This site on PqqD (coenzyme PQQ synthesis protein D) from Nocardia poses a mixed chemical problem. An exposed strand edge offers backbone hydrogen bonds, while the neighbouring helix sets greasy phenylalanines among acidic side chains. A binder has to cover the nonpolar surface without stranding the polar groups.

The target sequence: MSALTENLTAVVALRPHAVARVTNAGLTMLFDRAKGVMYELNESASTVVGLLAQEPRSLQDIIDALYSEFDGPQEEIAADIQAFIDEFATAGLLTVDAP

The starting binder, a 119-residue nanobody: EVQLVESGGGLVQAGGSLRLSCAASGFTVSKYNMYWYRQAPGKQRVVVASILNWIGLRYSNSVKGRFTISRDNAKNTVYLQMNSLKPEDTAVYYCARGERNDPISGLHWGQGTQVTVSS

Predicted complex (target, then binder):
């Protein structure tokens, strides 16, 4: 987990080559046009990518949005989102920048 | 002791299907990112499908819509369902377990299973 994903004010944005498409089932497919791969996102990752497809968001705003939509301990939800952001940032699909 | 044992490979005609299995022992598959790689003759080993715990499923464009990765937690087994097989899918297929803190060379590999697709 990177130091920036522990900074809740950090701004998260999808990179232009990461293209999202909502399926009939309501989950998101994400295409990495740079690397030629496709992701079938799970429910929480679909929610995060859906938010980012609208506009860049702070990490805190992403976490807060998922608190309102998912049941579970808030600490676990936040940790899962931070891990997802770190994995996608490492894959070059999003940026995480200090404000 | 971590072990990954692939099975289900063989010779199949183009357009056919195969299901590969990766029986895991020494760890719980649901707690790790799990991968299928393949290595065609004379080429580098490349990932074709992944189960990524915080993300979902990942497929290379060459196999999307044709291959499906899945797991059965009760059997501690990962599968690769391969449909509409093409001669270019001919390769040795490897199951692998990821480590978030290890370099790619630190992946734990199975021994591989040969898939040969004839035209």
């Amino acid at each position: 987990m990177s130091a920036l994903t522990e900074n809740l004010t950090a701004v998260v944005a999808l990179r232009p080559h990461a293209v999202a498409r909502v399926t009939n089932a309501g989950l998101t497919m994400l295409f990495d046009r740079a690397k030629g791969v496709m992701y079938e996102l799970n429910e929480s990752a679909s929610t995060v990518v859906g938010l980012l497809a609208q506009e860049p968001r702070s990490l805190q705003d992403i976490i807060d949005a998922l608190y309102s939509e998912f049941d579970g301990p808030q600490e676990e939800i936040a940790a899962d989102i931070q891990a997802f952001i770190d994995e996608f940032a490492t894959a070059g699909l999003l940026t995480v920048d200090a404000p | 002791e971590v072990q990954l044992v692939e099975s289900g490979g063989g010779l199949v005609q183009a357009g056919g299907s195969l299901r590969l299995s990766c029986a895991a022992s020494g760890f719980t598959v649901s707690k790790y990112n799990m991968y299928w790689y393949r290595q065609a003759p004379g080429k580098q080993r490349v990932v074709v499908a992944s189960i990524l715990n915080w993300i979902g499923l990942r497929y290379s464009n060459s196999v999307k819509g044709r291959f499906t990765i899945s797991r059965d937690n009760a059997k501690n087994t990962v599968y690769l369902q391969m449909n509409s097989l093409k001669p270019e899918d001919t390769a040795v297929y490897y199951c692998a377990r990821g480590e978030r803190n290890d370099p790619i060379s630190g992946l734990h590999w199975g021994q591989g299973t040969q898939v040969t697709v004839s035209s």

Numbering runs sequentially along each chain rather than by an antibody scheme. All structures, and all verdicts on whether a mutation strengthens, weakens or maintains binding, are computed rather than measured.

At the start, binder residues Ile55, Leu57, Tyr59 and Asn61 pair backbone to backbone with target residues Asn42, Glu40, Met38 and Gly36, respectively. Each variant is built on the running best, initially this design.

## Variant 1: position 58

In this model, isoleucine in place of Arg58 appears to leave the binder far worse at binding the target. The CDR2 arginine lies against target Val37 and Tyr39, and without it no reliable pose emerges. A short, branched side chain probably cannot reproduce that reach across the strand, so Arg58 stays.

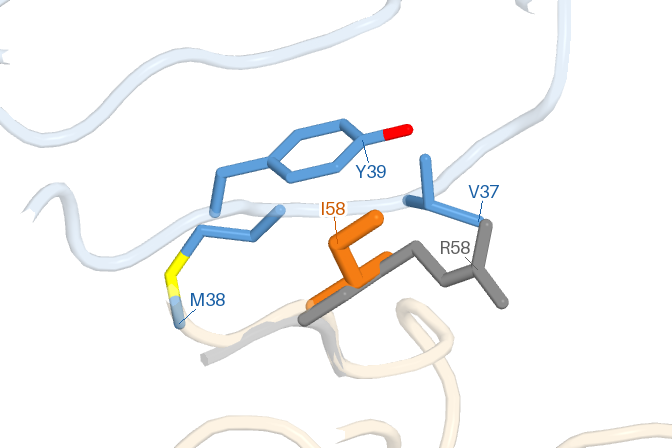
Isoleucine (orange) in place of Arg58 (gray), overlaid on the earlier pose, with target Val37, Met38 and Tyr39 in blue. In every panel, a dashed line is a polar contact in that particular model; some don't hold up in repeat predictions, and the text doesn't count them.

## Variant 2: positions 55, 58 and 100

Change: valine in place of Ile55, asparagine in place of Arg58 and tyrosine in place of Arg100. Predicted effect on the binder's hold: far looser. Ile55 normally nestles among target Tyr39, Phe84, Glu87 and Phe88, whereas Arg100 has no steady partner. The variant cannot be placed confidently, and I suspect the two shortened CDR2 side chains.

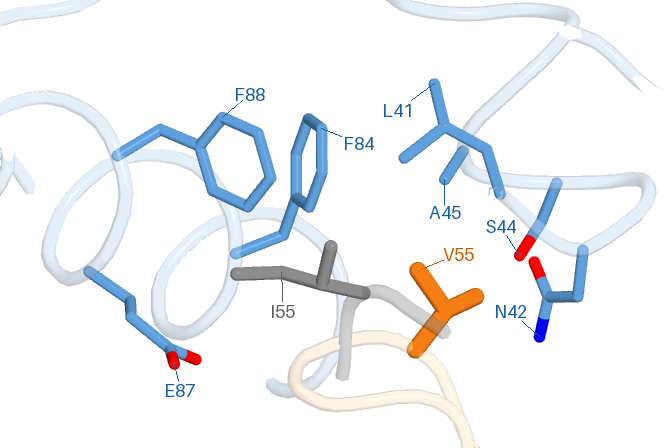
Valine in place of Ile55, with target Asn42, Phe84, Glu87 and Phe88.

## Variant 3: positions 54 and 58

I'd call serine in place of Trp54 with phenylalanine in place of Arg58 a heavy loser for predicted binding. Trp54 covers Asp80, Ala83 and Phe84 on the target helix, a patch serine is presumably too small to span. With no dependable pose and the arginine also gone, blame cannot be divided.

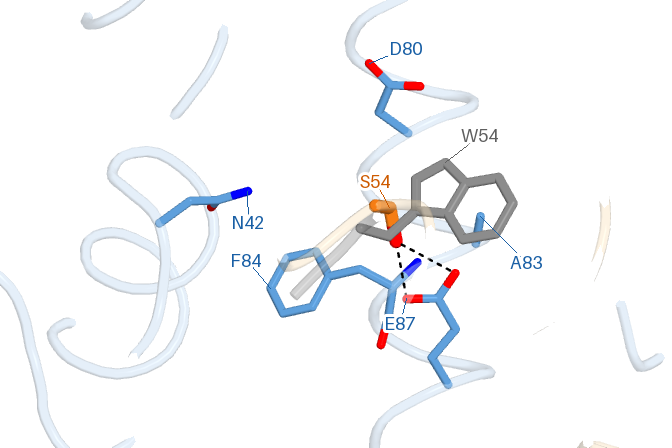
Serine in place of Trp54, with target Asp80, Ala83 and Phe84.

## Variant 4: positions 101 and 103

Note on isoleucine in place of Asn101 with aspartate in place of Pro103: predicted binding goes up sharply. Neither original CDR3 residue holds the target steadily. Ile101 now rests on target Glu87 and Thr90 and hydrogen-bonds to Glu87 through its backbone, while Asp103 finds no lasting partner.

Elsewhere, binder Arg100 and Asp102 form salt bridges with target Glu87 and Lys35, respectively, and Arg58 hydrogen-bonds to target Tyr39, although Ile55 and Tyr59 lose some packing. Recruiting CDR3 as a second anchor plausibly explains the gain, but neither mutation is tested alone. Both carry forward.

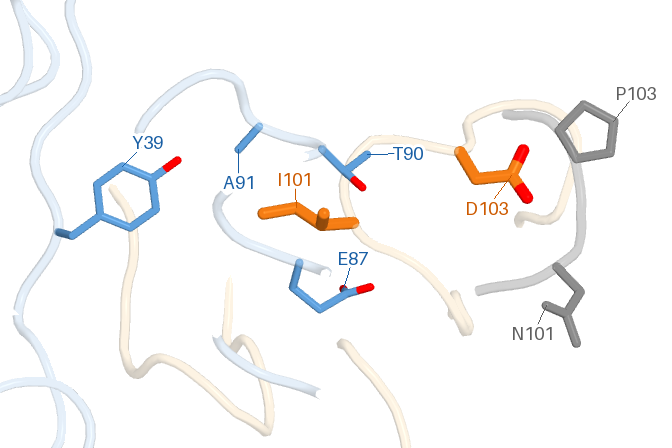
Isoleucine in place of Asn101 and aspartate in place of Pro103, the old binder overlaid on the new pose, with target Glu87 and Thr90.

## Variant 5: positions 31, 54 and 101

With serine in place of Lys31, glycine in place of Trp54 and leucine in place of Ile101, we'd expect binding far weaker than the running best's. Lys31 has no stable contact, but the other two both sit on the target helix. Disturbing them together may be why no convincing pose remains.

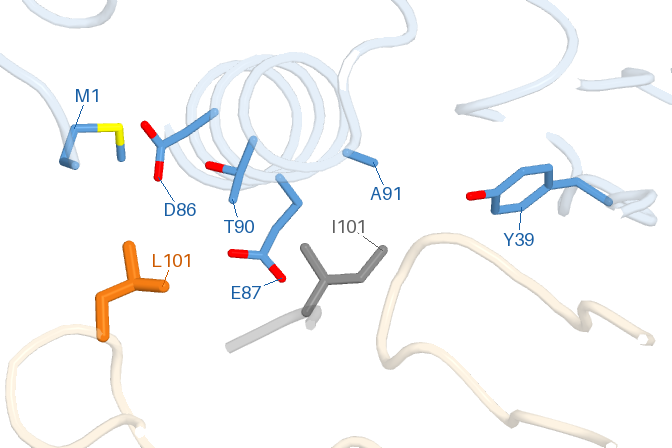
Leucine in place of Ile101, overlaid on the earlier pose, with target Glu87, Thr90 and Ala91.

## Variant 6: positions 52 and 101

In this model, phenylalanine in place of Leu52 plus leucine in place of Ile101 appears to make binding much worse. Position 52 still meets target Tyr39. Leu101 keeps target Glu87 but trades Thr90 for Phe88 and Ala91. Meanwhile, binder Arg100 loses its salt bridge to Glu87 and Ile55 leaves target Tyr39, suggesting that the new shapes displace their neighbours.

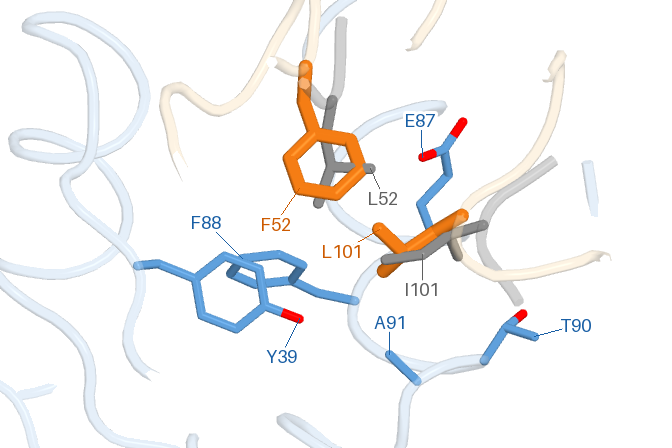
Phenylalanine in place of Leu52 and leucine in place of Ile101, with target Tyr39, Glu87, Phe88 and Ala91.

## Variant 7: positions 53 and 55

Change: serine in place of Asn53 and arginine in place of Ile55. Effect on the modelled hold: much looser. Asn53 only grazes target Asn42, whereas Ile55 sits among the target's aromatic rings. Forcing a long, charged side chain in there is the likelier problem, though there is no trustworthy pose to check.

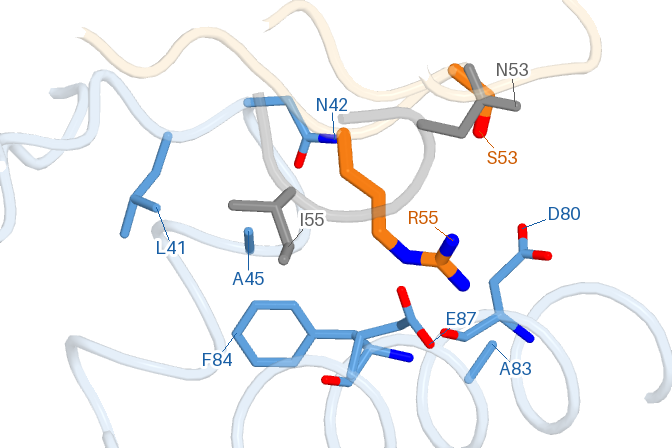
Serine in place of Asn53 and arginine in place of Ile55, overlaid on the earlier pose, with target Asn42 and Phe84.

## Variant 8: positions 53, 54 and 100

I'd call arginine in place of both Asn53 and Trp54, with tyrosine in place of Arg100, a winner for predicted binding. Arg54 keeps contact with target Ala83 and Phe84, gives up Asp80 and adds a backbone hydrogen bond to target Asn42, which position 53 still only brushes.

Tyr100 has no steady contact, and the salt bridges from binder positions 100 and 102 disappear, so the contacts don't readily explain the improvement. All three mutations join the running best.

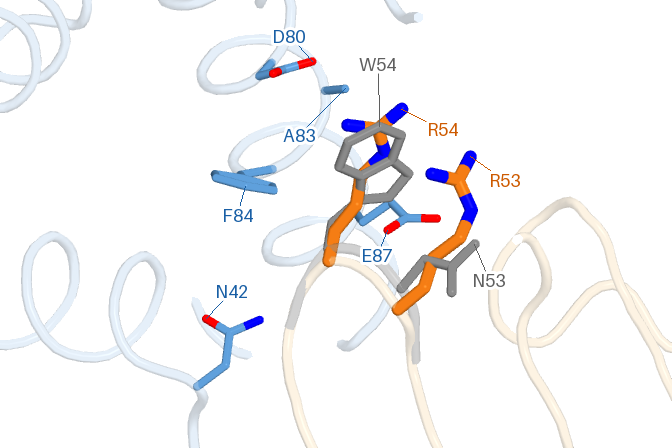
Arginine in place of Asn53 and Trp54, with target Asn42, Asp80, Ala83 and Phe84.

## Variant 9: position 54

Note on phenylalanine in place of Arg54: computed binding goes up. Phe54 retains the backbone hydrogen bond to target Asn42 and covers Asp80 as well as Ala83 and Phe84. Binder Tyr100 also settles against target Asp86. Despite the nearby acid, this patch seems to prefer a flat, nonpolar ring to a positive charge. Phe54 carries forward.

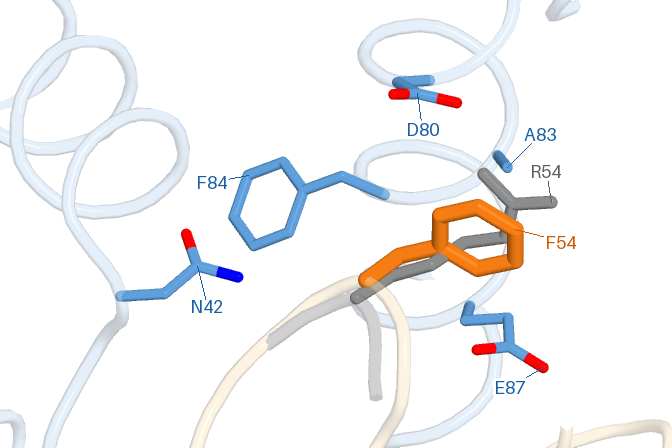
Phenylalanine in place of Arg54, with target Asn42, Asp80, Ala83 and Phe84.

## Variant 10: positions 54, 57 and 101

With tyrosine in place of both Phe54 and Leu57, and alanine in place of Ile101, we'd expect much weaker binding than the running best's. Tyr57 adds packing on target Glu40, but Tyr54 loses target Asn42 and Phe84. Ala101 scarcely reaches the helix, and Tyr100 loses its hydrogen bonds to target Asp86 and Thr90. Extra strand contact apparently cannot repay these losses.

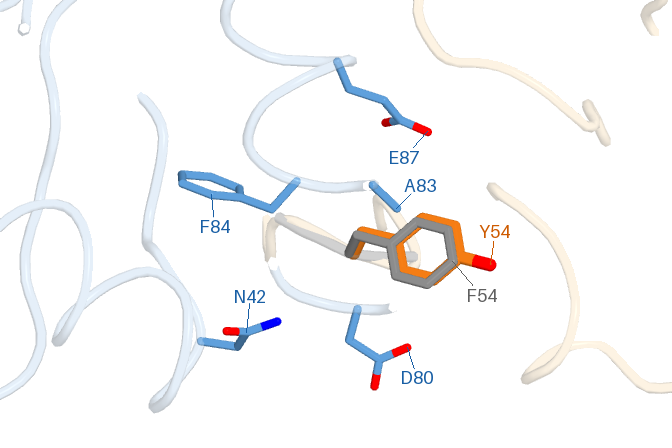
Tyrosine in place of Phe54, with target Asn42, Asp80, Ala83 and Phe84.

## Variant 11: positions 54, 59 and 99

In this model, tyrosine in place of both Phe54 and Glu99, with isoleucine in place of Tyr59, appears to leave a far poorer binder. Contacts at 54 and 99 are essentially unchanged. Ile59 keeps the backbone bond to target Met38 but loses the packing, and Tyr100 withdraws from target Asp86 and Glu87. Either loss could matter.

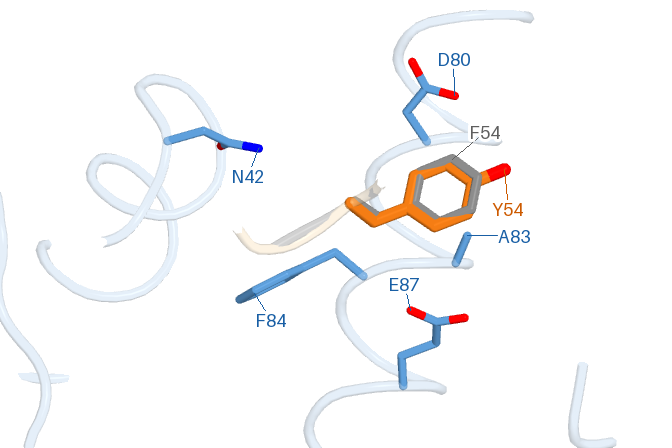
Tyrosine in place of Phe54, with target Asp80, Ala83 and Phe84.

## Variant 12: positions 54, 100 and 101

Change: valine in place of Phe54, phenylalanine in place of Tyr100 and leucine in place of Ile101. Expected hold on the target: far looser. Lacking a hydroxyl, Phe100 forfeits the hydrogen bonds to target Asp86 and Thr90 and hardly meets the helix. Positions 54 and 101 lose their backbone hydrogen bonds too. A new salt bridge from Arg53 to target Asp80 is evidently too little compensation.

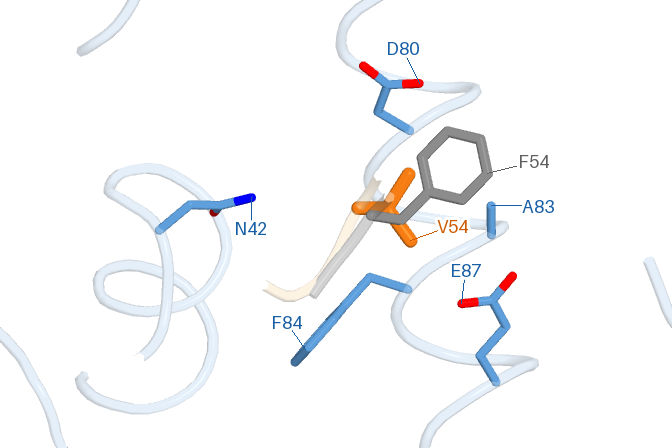
Valine in place of Phe54, with target Asn42, Asp80 and Phe84.

## Variant 13: position 54

I'd call leucine in place of Phe54 a loser for modelled binding. Leucine reaches the same target residues and keeps the backbone hydrogen bond, while binder Tyr59 loses its packing on target Met38. This single mutation suggests that hydrophobicity alone is not enough, and that the broader ring fits the helix better.

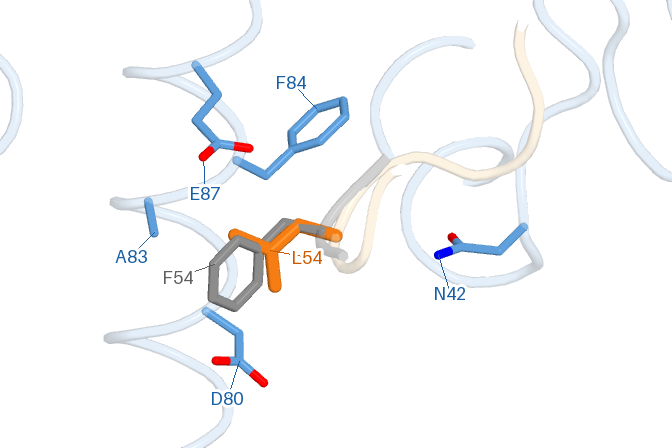
Leucine in place of Phe54, with target Asp80, Ala83 and Phe84.

## Variant 14: positions 55 and 56

Note on valine in place of Ile55 with alanine in place of Gly56: predicted binding goes down. Val55 keeps target Tyr39 and Phe88 but loses Phe84, Glu87 and the backbone pairing with Asn42. Ala56 packs and pairs with target Glu40, which glycine only skims, and Arg53 gains polar contacts, but binder Leu52 and Arg58 lose interactions with target Tyr39. The loop seems to rearrange at the expense of its aromatic contacts.

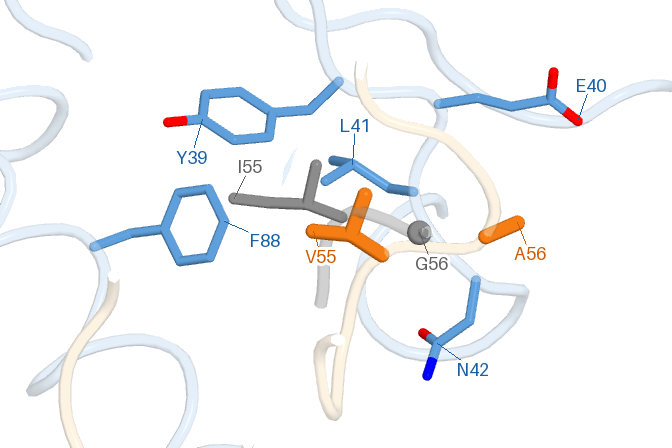
Valine in place of Ile55 and alanine in place of Gly56, the old binder overlaid on the new pose, with target Tyr39, Glu40, Asn42 and Phe88.

## Variant 15: positions 54 and 101

With lysine in place of Phe54 and glutamate in place of Ile101, we'd expect binding far below the running best's. Lys54 forms a salt bridge with target Asp80 but abandons Asn42, Ala83 and Phe84. Glu101 makes no lasting contact, perhaps repelled by target Glu87. One charge pair looks a poor trade for that packing.

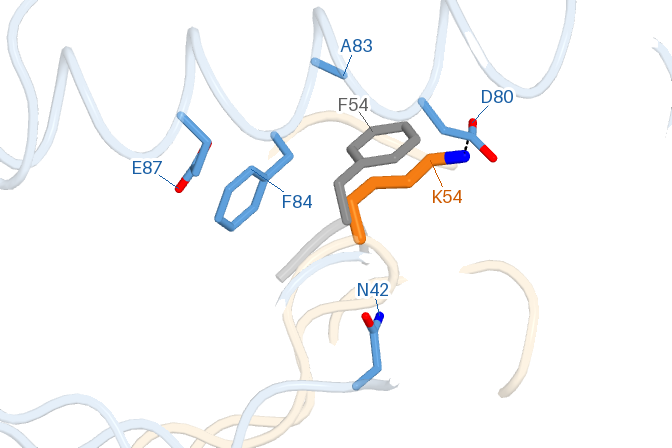
Lysine in place of Phe54, with target Asp80, Ala83 and Phe84.

## Variant 16: positions 54, 101 and 106

In this model, tyrosine in place of Phe54, with leucine in place of both Ile101 and Gly106, appears to weaken binding greatly. Tyr54 preserves the phenylalanine's contacts, and position 106 stays off the interface. Leu101 loses target Thr90, while Tyr100 slips from target Asp86 and Glu87. That points toward a poorly seated CDR3 without singling out one mutation.

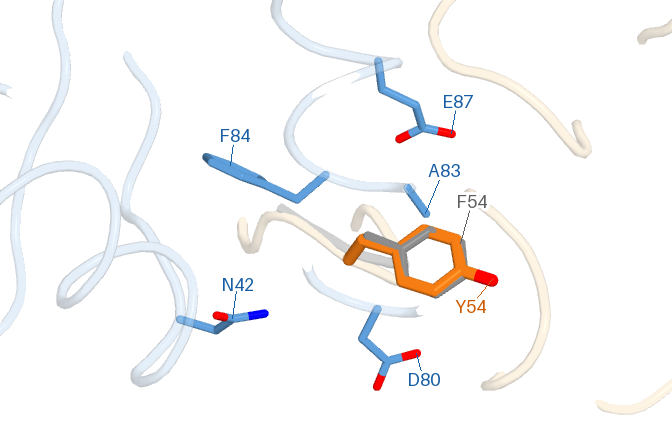
Tyrosine in place of Phe54, with target Asn42, Ala83 and Phe84.

## Variant 17: position 33

Change: arginine in place of Asn33. Predicted effect on the hold: far looser. This CDR1 asparagine only just reaches target Glu87. Arginine could in principle pair with that acid, yet the variant has no reliable pose. Crowding is possible, but the contacts don't establish a cause.

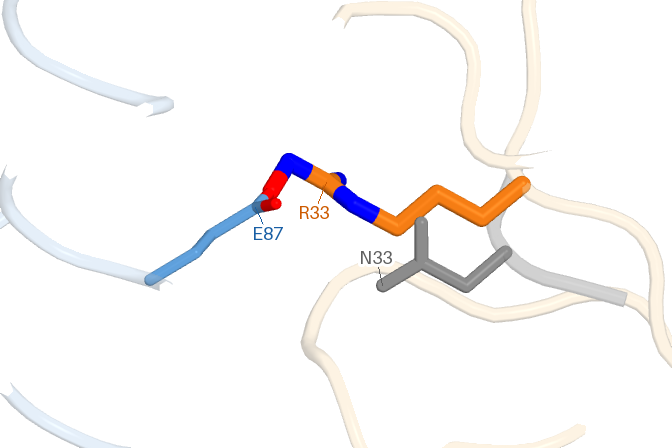
Arginine in place of Asn33, with target Glu87.

## Variant 18: positions 54 and 101

I'd call glycine in place of Phe54 with leucine in place of Ile101 a big loser for computed binding. Gly54 merely brushes the target, Leu101 keeps only its packing on target Glu87, and Tyr100 loses target Asp86 and Glu87. Both loops appear to relax their grip on the helix.

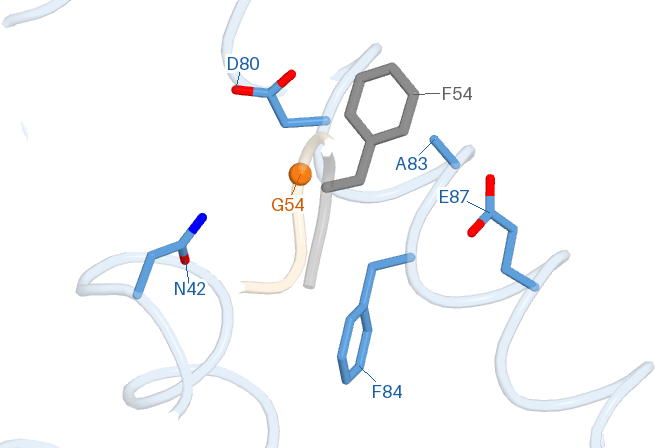
Glycine in place of Phe54, with target Asn42, Asp80 and Phe84.

## Variant 19: position 55

Note on tyrosine in place of Ile55: predicted binding drops steeply. Isoleucine fits among target Tyr39, Phe84, Glu87 and Phe88, whereas the tyrosine variant finds no convincing placement. The space is probably too tight for a rigid ring with a polar tip.

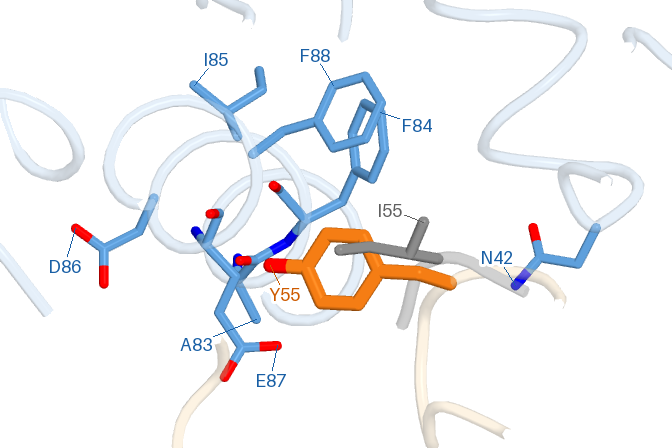
Tyrosine in place of Ile55, overlaid on the earlier pose, with target Phe84, Glu87 and Phe88.

## What the predictions favor

The overall best is variant 9, predicted to bind far better than the start. It carries Arg53, Phe54, Tyr100, Ile101 and Asp103.

Its sequence: EVQLVESGGGLVQAGGSLRLSCAASGFTVSKYNMYWYRQAPGKQRVVVASILRFIGLRYSNSVKGRFTISRDNAKNTVYLQMNSLKPEDTAVYYCARGEYIDDISGLHWGQGTQVTVSS

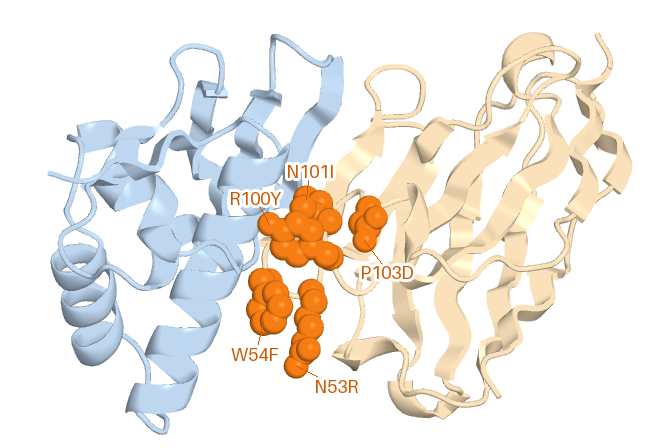
The final complex, with the target pale blue, the binder pale orange and side chains that differ from the start as orange spheres.

Along the target strand, the predictions favor backbone pairing through binder positions 55, 57, 59 and 61. Side chains reinforce it, with Arg58 across target Val37 and Tyr39, Leu52 on target Tyr39, and Tyr59 and Lys64 on target Met38.

At the helix, they favor closely fitted nonpolar shapes. Phenylalanine at binder position 54 beats both arginine and leucine in direct comparisons, and isoleucine at 55 suits the aromatic cluster. In CDR3, Tyr100 offers a ring and hydrogen bonds to target Asp86 and Thr90, while the branched Ile101 rests on target Glu87 and Thr90. Support for these two comes only from combined mutations, and Arg53 and Asp103 have no demonstrated role of their own.

The predictions argue against shrinking binder position 54, putting bulk or charge at 55, replacing Arg58 or introducing arginine at 33. Every variant with leucine at 101 also fares badly, though always alongside other mutations. Acidic as this helix is, avoid giving up fitted packing for a salt bridge.